Interviewer: What chemical problem does this site on the Actinomycetes tail terminator pose?

Designer: It mixes hydrophobic side chains, including tryptophans, with glutamines, arginines and strand backbone. A binder has to cover the greasy parts without leaving polar groups buried and unpaired. Every structure and binding effect here is computed rather than measured.

Interviewer: The target sequence is: MSTGTTLPEVKRALVDALSARSGLSDVLVTYEYQQRDASPDRIWFGEDSETEAEIPTMRAGTKTVDETVTVPLVIQVLITDGRDAEAADLRASALMSEVQQQLAESPRIIPGVQWVVLTSWSHHVGPIGDTTSRGSRFDLSLQIRARLTP

The starting design, a 69-residue minibinder, is: DEEDEDFKEYLKLQLKTLIKLRESGMEENAREYLLAVWRYAKEEDGPPEFIGVLPPELKEEFEKFLKEQ

Here is the predicted structure of the unmutated complex.
């Protein structure tokens, strides 16, 4: 249960930190995808996280566990009548840079976290899921390393 | 010590990402990210040998990134 508590706290802290950046002031930054909002520029945490726990050797009777969690963070910029694919790509890259800078500035976003770093990503331009919309989308893979206490 | 080993691992992960950004043609993103990582490392009184903990190939690339900034 403590592992699940750490991940939600990291996600919430990152949403709050990203939302406070001036370079993201016109971007809808949310904990999860918001279907009812019409913002053309969005950042949200995806649902598929992967956790790997590692149990270190006990020392002085104290047991600690390091946990590595991989979580998806999505950046999506719509192509609109006023913004073509190239402009959407440039905007998405700028949003990605804001996320990258935030992570570098505060890798230990909350107590107990050793780091949050971007490890990989994919980039897609085209249809957005099953909608009629098209966009530029980065799917970021973030690695969270945290130390757990039982 | 344990904090030094954690910081070394952190820097290795960051350098891998910096290399990937350049290889993807995202030069401005790589430049901005490198500067942010470098400022963080200096603010945290990073280990004196932070460059020395890198594999020689990555060390050369990191120094090259620094010169290009």

How do they meet?

Designer: The binder's first helix lies along the target strand running through W115 and W121, and its second faces the target helix carrying Q100. Each candidate is compared with the parent, the best design so far.

Interviewer: Take L21→W in the binder's first helix, where leucine rests against the target's Q100 and W121. Is it predicted to strengthen or weaken binding?

Designer: To weaken it greatly. No reliable bound arrangement emerges, so there are no new contacts to read. Tryptophan is probably too bulky for this spot.

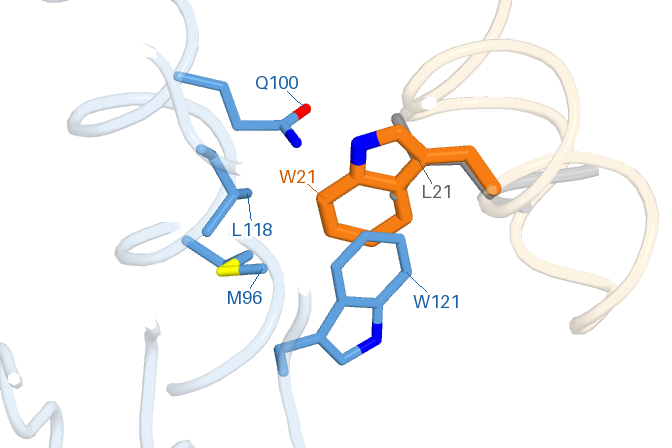
L21→W near the target's M96, Q100, L118 and W121, with the old side chain gray, the new one orange and target residues blue. Only one of the repeated predictions is pictured each time, with dashes for its possible hydrogen bonds; the text goes by what most predictions agree on, which may be fewer bonds.

Interviewer: Nearby in that helix, Y10 lies against the target's P107, W115 and V117. Briefly: Y10→F and predicted binding?

Designer: Essentially no effect, so the parent stays. Phenylalanine keeps the same partners, and the binder's A36 picks up the target's Q101. The hydroxyl appears dispensable.

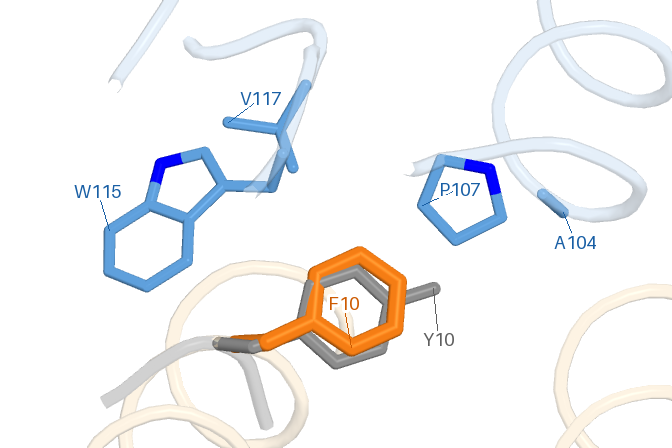
Y10→F with the target's A104, P107, W115 and V117.

Interviewer: Return to the leucine against the target's Q100 and W121. With L21→F, would the modelled binder hold more firmly?

Designer: No, less firmly. The ring adds the target's M96 and L118, but the binder's M26 loses M96 and its Y33 loses A104. As with tryptophan, I infer crowding: a bigger residue can touch more while displacing its neighbors.

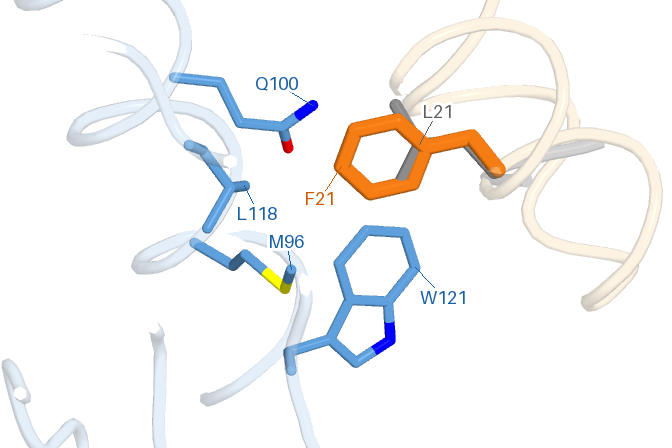
L21→F with the target's M96, Q100, L118 and W121.

Interviewer: P47, in the binder's third helix, has no lasting contact with the target. How does P47→A compare with the parent in predicted affinity?

Designer: It outperforms the parent and replaces it. Alanine doesn't reach the target either, so contacts don't explain the gain. It may suit the binder's own helix better than proline does.

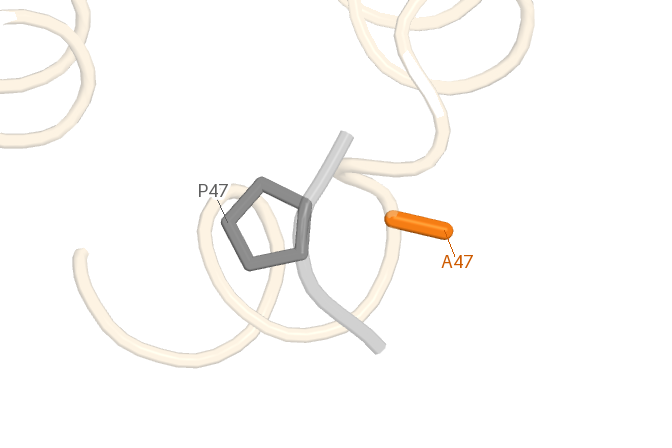
P47→A, with the old binder overlaid on the new pose and no target residue close enough to draw.

Interviewer: Now Y10→M, L13→V, T17→D and E32→S together. On the target, Y10 covers P107, W115 and V117, L13 meets W115, T17 touches L118 and hydrogen-bonds to its backbone, and E32 grazes S97 and Q101. True or false: predicted binding weakens.

Designer: True, by a lot, and the candidate is dropped. The binder shifts: M10 moves to the target's R145, V13 loses contact, D17 only brushes Q143, and S32 bonds to the backbone of A104. The first helix seems to lose its grip on the strand, though no single mutation can be blamed.

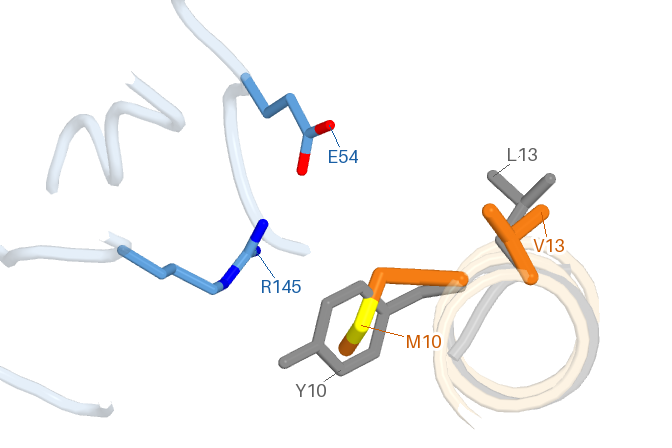
Y10→M and L13→V with the target's E54 and R145, the old binder overlaid on the new pose.

Interviewer: Consider E9→D, K20→E, L21→F and Y33→K. E9 touches the target's W115 and forms a salt bridge with R145, while K20 bonds to the T119 backbone and touches W121. L21 meets Q100 and W121, and Y33 meets Q100 and A104. Stronger or weaker in the prediction?

Designer: Weaker, so the parent stays. The shorter D9 loses the salt bridge, E20 loses the backbone bond, and F21 trades Q100 for M96. K33 hydrogen-bonds to Q100 but gives up A104. L21→F is already unfavorable alone, so the others' share is unclear.

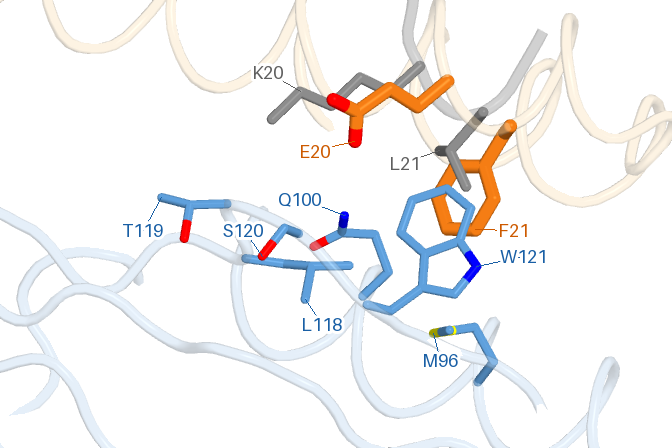
L21→F and K20→E with the target's M96, Q100, L118, T119, S120 and W121.

Interviewer: The binder's E32, in the second helix, skims the target's S97 and Q101, while D1 and F62 have no regular partner there. Briefly: D1→S, E32→L, F62→L and predicted binding?

Designer: They improve it, and all three enter the parent. L32 settles against Q101, while S1 and L62 stay off the target. Leucine may cover the glutamine's methylenes without the cost of burying a charge, but its contribution isn't isolated.

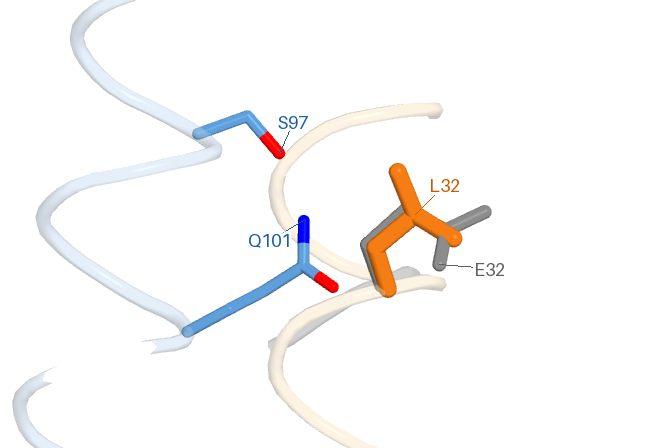
E32→L with the target's S97 and Q101.

Interviewer: The binder's K20 bonds to the target's T119 backbone and leans on W121. With K20→Q alone, would the predicted hold be firmer?

Designer: No, about as firm as before, and lysine stays. Glutamine keeps W121 but loses the hydrogen bond, which suggests that bond adds little.

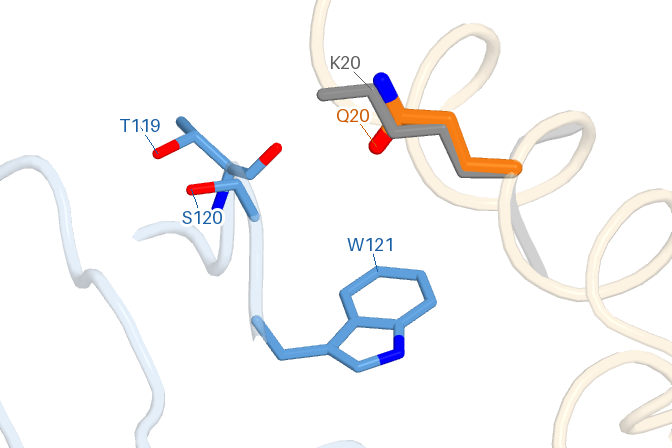
K20→Q with the target's T119, S120 and W121.

Interviewer: Combine K20→Q with D6→E and L13→I. Besides those lysine contacts, the parent has D6 paired with the target's R147 and L13 against W115. How does the computed affinity compare?

Designer: It matches the parent closely, so nothing is carried forward. E6 keeps the salt bridge and touches Q114, and I13 adds V117. But Q20 loses the backbone bond, and the binder's N29 and L32 slip from S97 and Q101. Gains and losses may cancel.

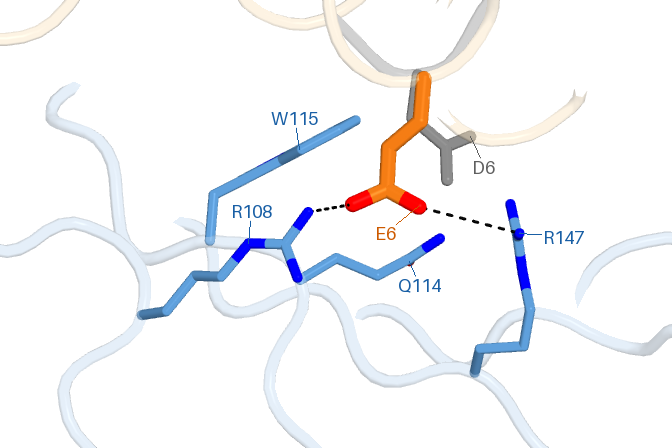
D6→E with the target's R108, Q114, W115 and R147.

Interviewer: Take D6→E by itself, replacing the aspartate paired with the target's R147. True or false: it makes a weaker binder in the model.

Designer: False; binding hardly shifts, and the parent stands. Glutamate only grazes Q114 and W115, without the salt bridge. That charge pair seems nonessential, perhaps because water competes for both partners.

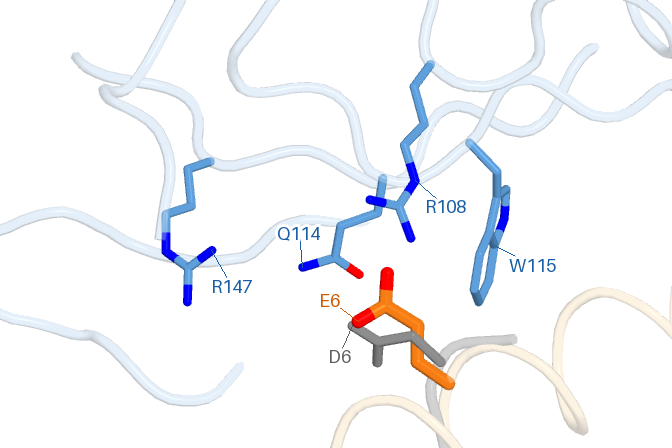
D6→E with the target's R108, Q114, W115 and R147.

Interviewer: What about D6→E, L13→I, Q14→V and F65→L? D6 pairs with the target's R147, L13 touches W115, Q14 touches V117, and F65 makes no sustained contact. Are they predicted to strengthen or weaken binding?

Designer: To strengthen it, and this becomes the parent. E6 hydrogen-bonds to Q114, though it sits near the like-charged D66. I13 spans W115 and V117, V14 just brushes V117, and L65 remains off the target. The first two mutations brought no gain in an earlier combination, so Q14→V or F65→L may matter, but contacts don't settle it.

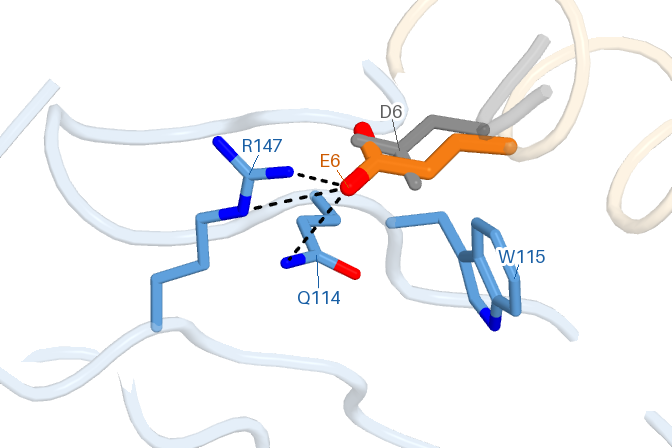
D6→E with the target's Q114, W115 and R147.

Interviewer: E9 meets the target's W115 and R145, V14 brushes V117, and E44, in the second helix, has no stable contact. Briefly: E9→L, V14→D, E44→P and predicted binding?

Designer: They impair it severely and are discarded. None of the new residues holds on to the target. Losing the salt bridge, placing a charge beside a hydrophobic patch and putting proline in a helix are all plausible causes.

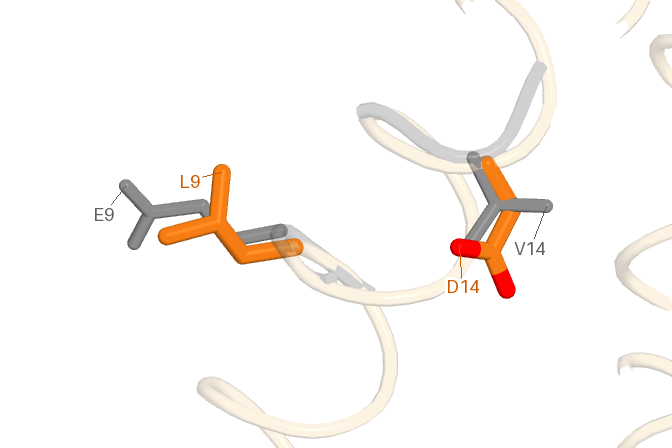
E9→L and V14→D, with the old binder overlaid on the new pose and no target residue close enough to draw.

Interviewer: With V37→T, D45→G, E49→L and K64→E, would the modelled grip be firmer? Only V37 touches the target, lightly, at A104.

Designer: No, about the same, so the parent stays. Threonine, similar in shape to valine, still skims A104, and the others remain out of contact. These peripheral positions seem tolerant.

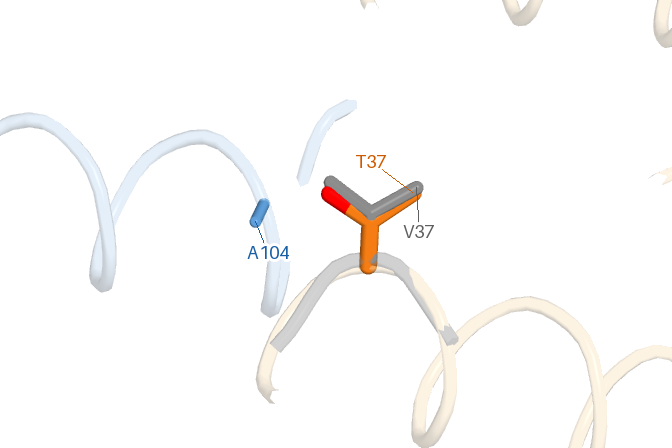
V37→T with the target's A104.

Interviewer: In this parent, K20 still bonds to the target's T119 backbone and touches W121. How does K20→Q compare in expected affinity here?

Designer: It comes out level and isn't adopted. Again the W121 contact survives and the bond goes, so lysine's charge appears unnecessary.

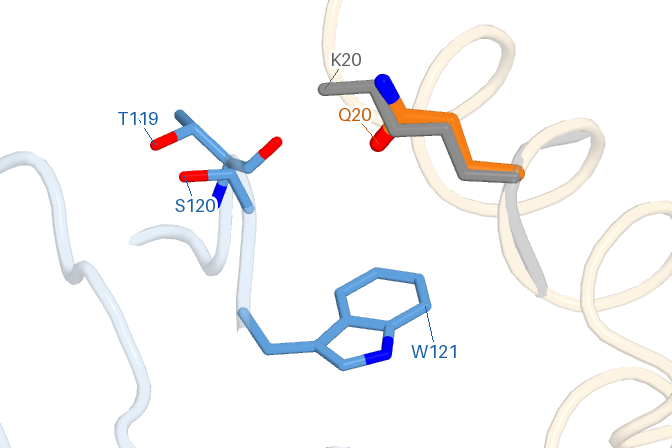
K20→Q with the target's T119, S120 and W121.

Interviewer: Now E6→K, Y10→L and N29→L. E6 bonds to the target's Q114 near D66, and Y10 covers P107, W115 and V117. N29, in the second helix, bonds to the S93 backbone and touches S97. True or false: predicted binding weakens.

Designer: True, sharply, so the parent is kept. K6 gains a salt bridge with D66, but L10 loses V117, and L29 touches M96 and S97 without the backbone bond. The binder's L21, M26 and L32 also lose contacts. The new charge pair apparently cannot offset a poorer fit, whichever mutation causes it.

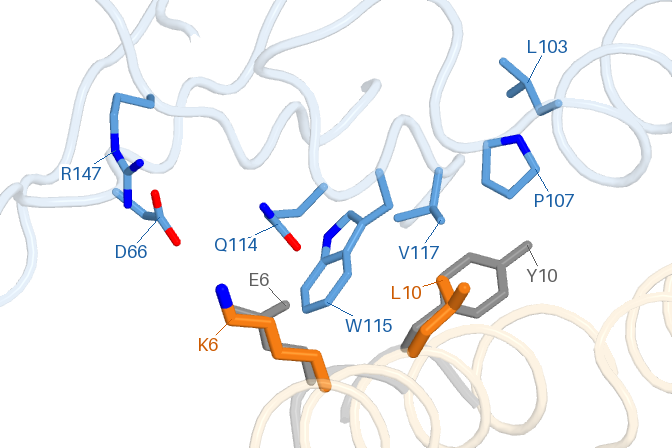
Y10→L and E6→K with the target's D66, L103, P107, Q114, W115, V117 and R147.

Interviewer: Take I13→F, K20→S and Y40→E. I13 lies against the target's W115 and V117, K20 meets T119 and W121, and Y40 touches P107. Stronger or weaker in the prediction?

Designer: Neither, and the parent is unchanged. F13 keeps its partners and extends to T119 and Q143, S20 retains W121, and E40 retains P107. Position 13 seems to have room for a ring, with no net benefit in this combination.

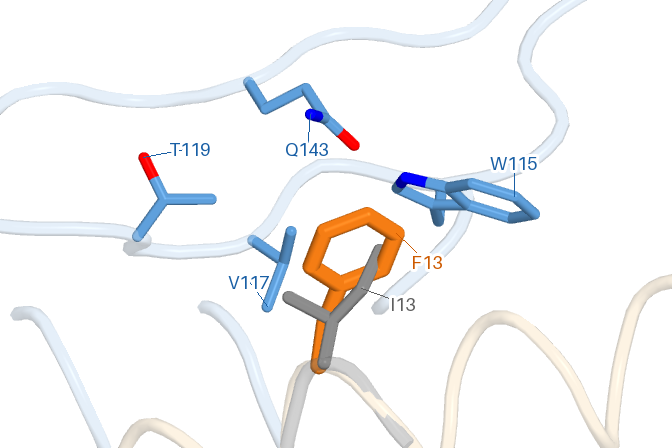
I13→F with the target's W115, V117, T119 and Q143.

Interviewer: T17 bonds to the target's L118 backbone, L32 and A36 touch Q101, and D4 has no persistent contact. Briefly: D4→E, T17→S, L32→K, A36→K and predicted binding?

Designer: No real effect, so none is kept. Serine preserves the backbone bond, suggesting that the hydroxyl is what counts. Both lysines lie against Q101, and K36 adds a salt bridge with E105. E4 stays clear, while the binder's M26 loses W121, which may offset any gain.

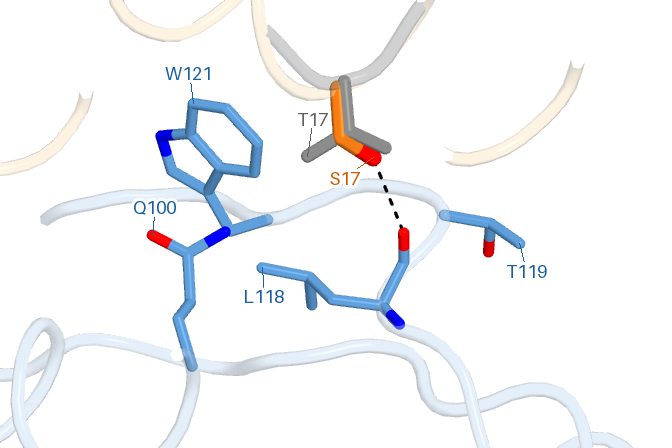
T17→S with the target's Q100, L118, T119 and W121.

Interviewer: V14 and V37 graze the target's V117 and A104, and N29 bonds to the S93 backbone beside S97. With V14→A, N29→F and V37→A, would the predicted hold be firmer?

Designer: No, far less firm. Both alanines lose contact. F29 reaches S93, M96, S97 and F138, and its backbone bonds to Q100, but the S93 bond disappears. The binder's Y10, I13 and L21 lose P107, V117 and Q100, respectively. The ring may pry the first helix away, though the alanines could contribute.

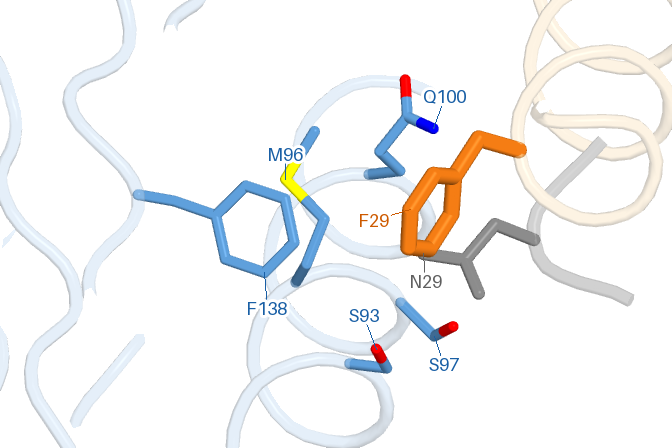
N29→F with the target's S93, M96, S97, Q100 and F138.

Interviewer: Which design comes out best overall?

Designer: The parent carrying D1→S, D6→E, L13→I, Q14→V, E32→L, P47→A, F62→L and F65→L. It is predicted to bind far better than the start, with a confidently modelled interface.

Its sequence is: SEEDEEFKEYLKIVLKTLIKLRESGMEENARLYLLAVWRYAKEEDGAPEFIGVLPPELKEELEKLLKEQ

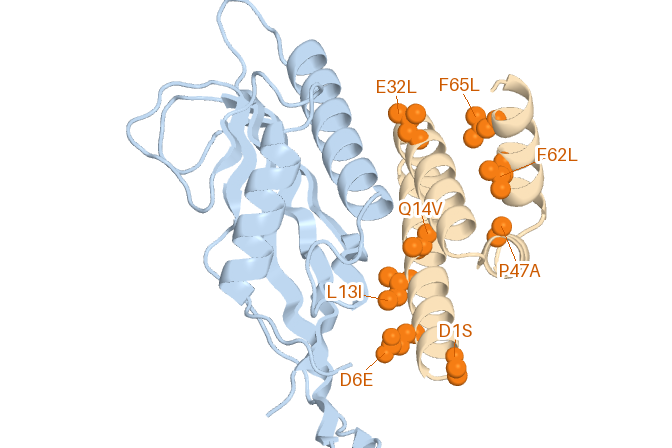
The final complex, with the target pale blue, the binder pale orange and side chains that differ from the start as orange spheres.

Interviewer: What does this target want from a binder?

Designer: The predictions favor hydrophobic cover for the target's P107, W115 and V117, with an aromatic ring at binder position 10 and isoleucine or a similarly substantial side chain at 13. They favor leucine at 21 against Q100 and W121. The binder's M26 covers M96, W121 and F138, and its Y33 covers Q100 and A104.

Around these, they favor keeping glutamate at 9 for the target's R145, a hydroxyl at 17 for the L118 backbone and asparagine at 29 for the S93 backbone, although those positions change only in combinations. Position 20 is forgiving, 32 accepts leucine or lysine against Q101, and alanine beats proline at 47, away from the interface.

The clearest thing to avoid is an aromatic ring at 21. Hydrophobic replacements at 29 and nonaromatic ones at 10 also appear only in candidates predicted to bind much worse. Extra contacts or salt bridges seem worth little when they unseat the packing already there.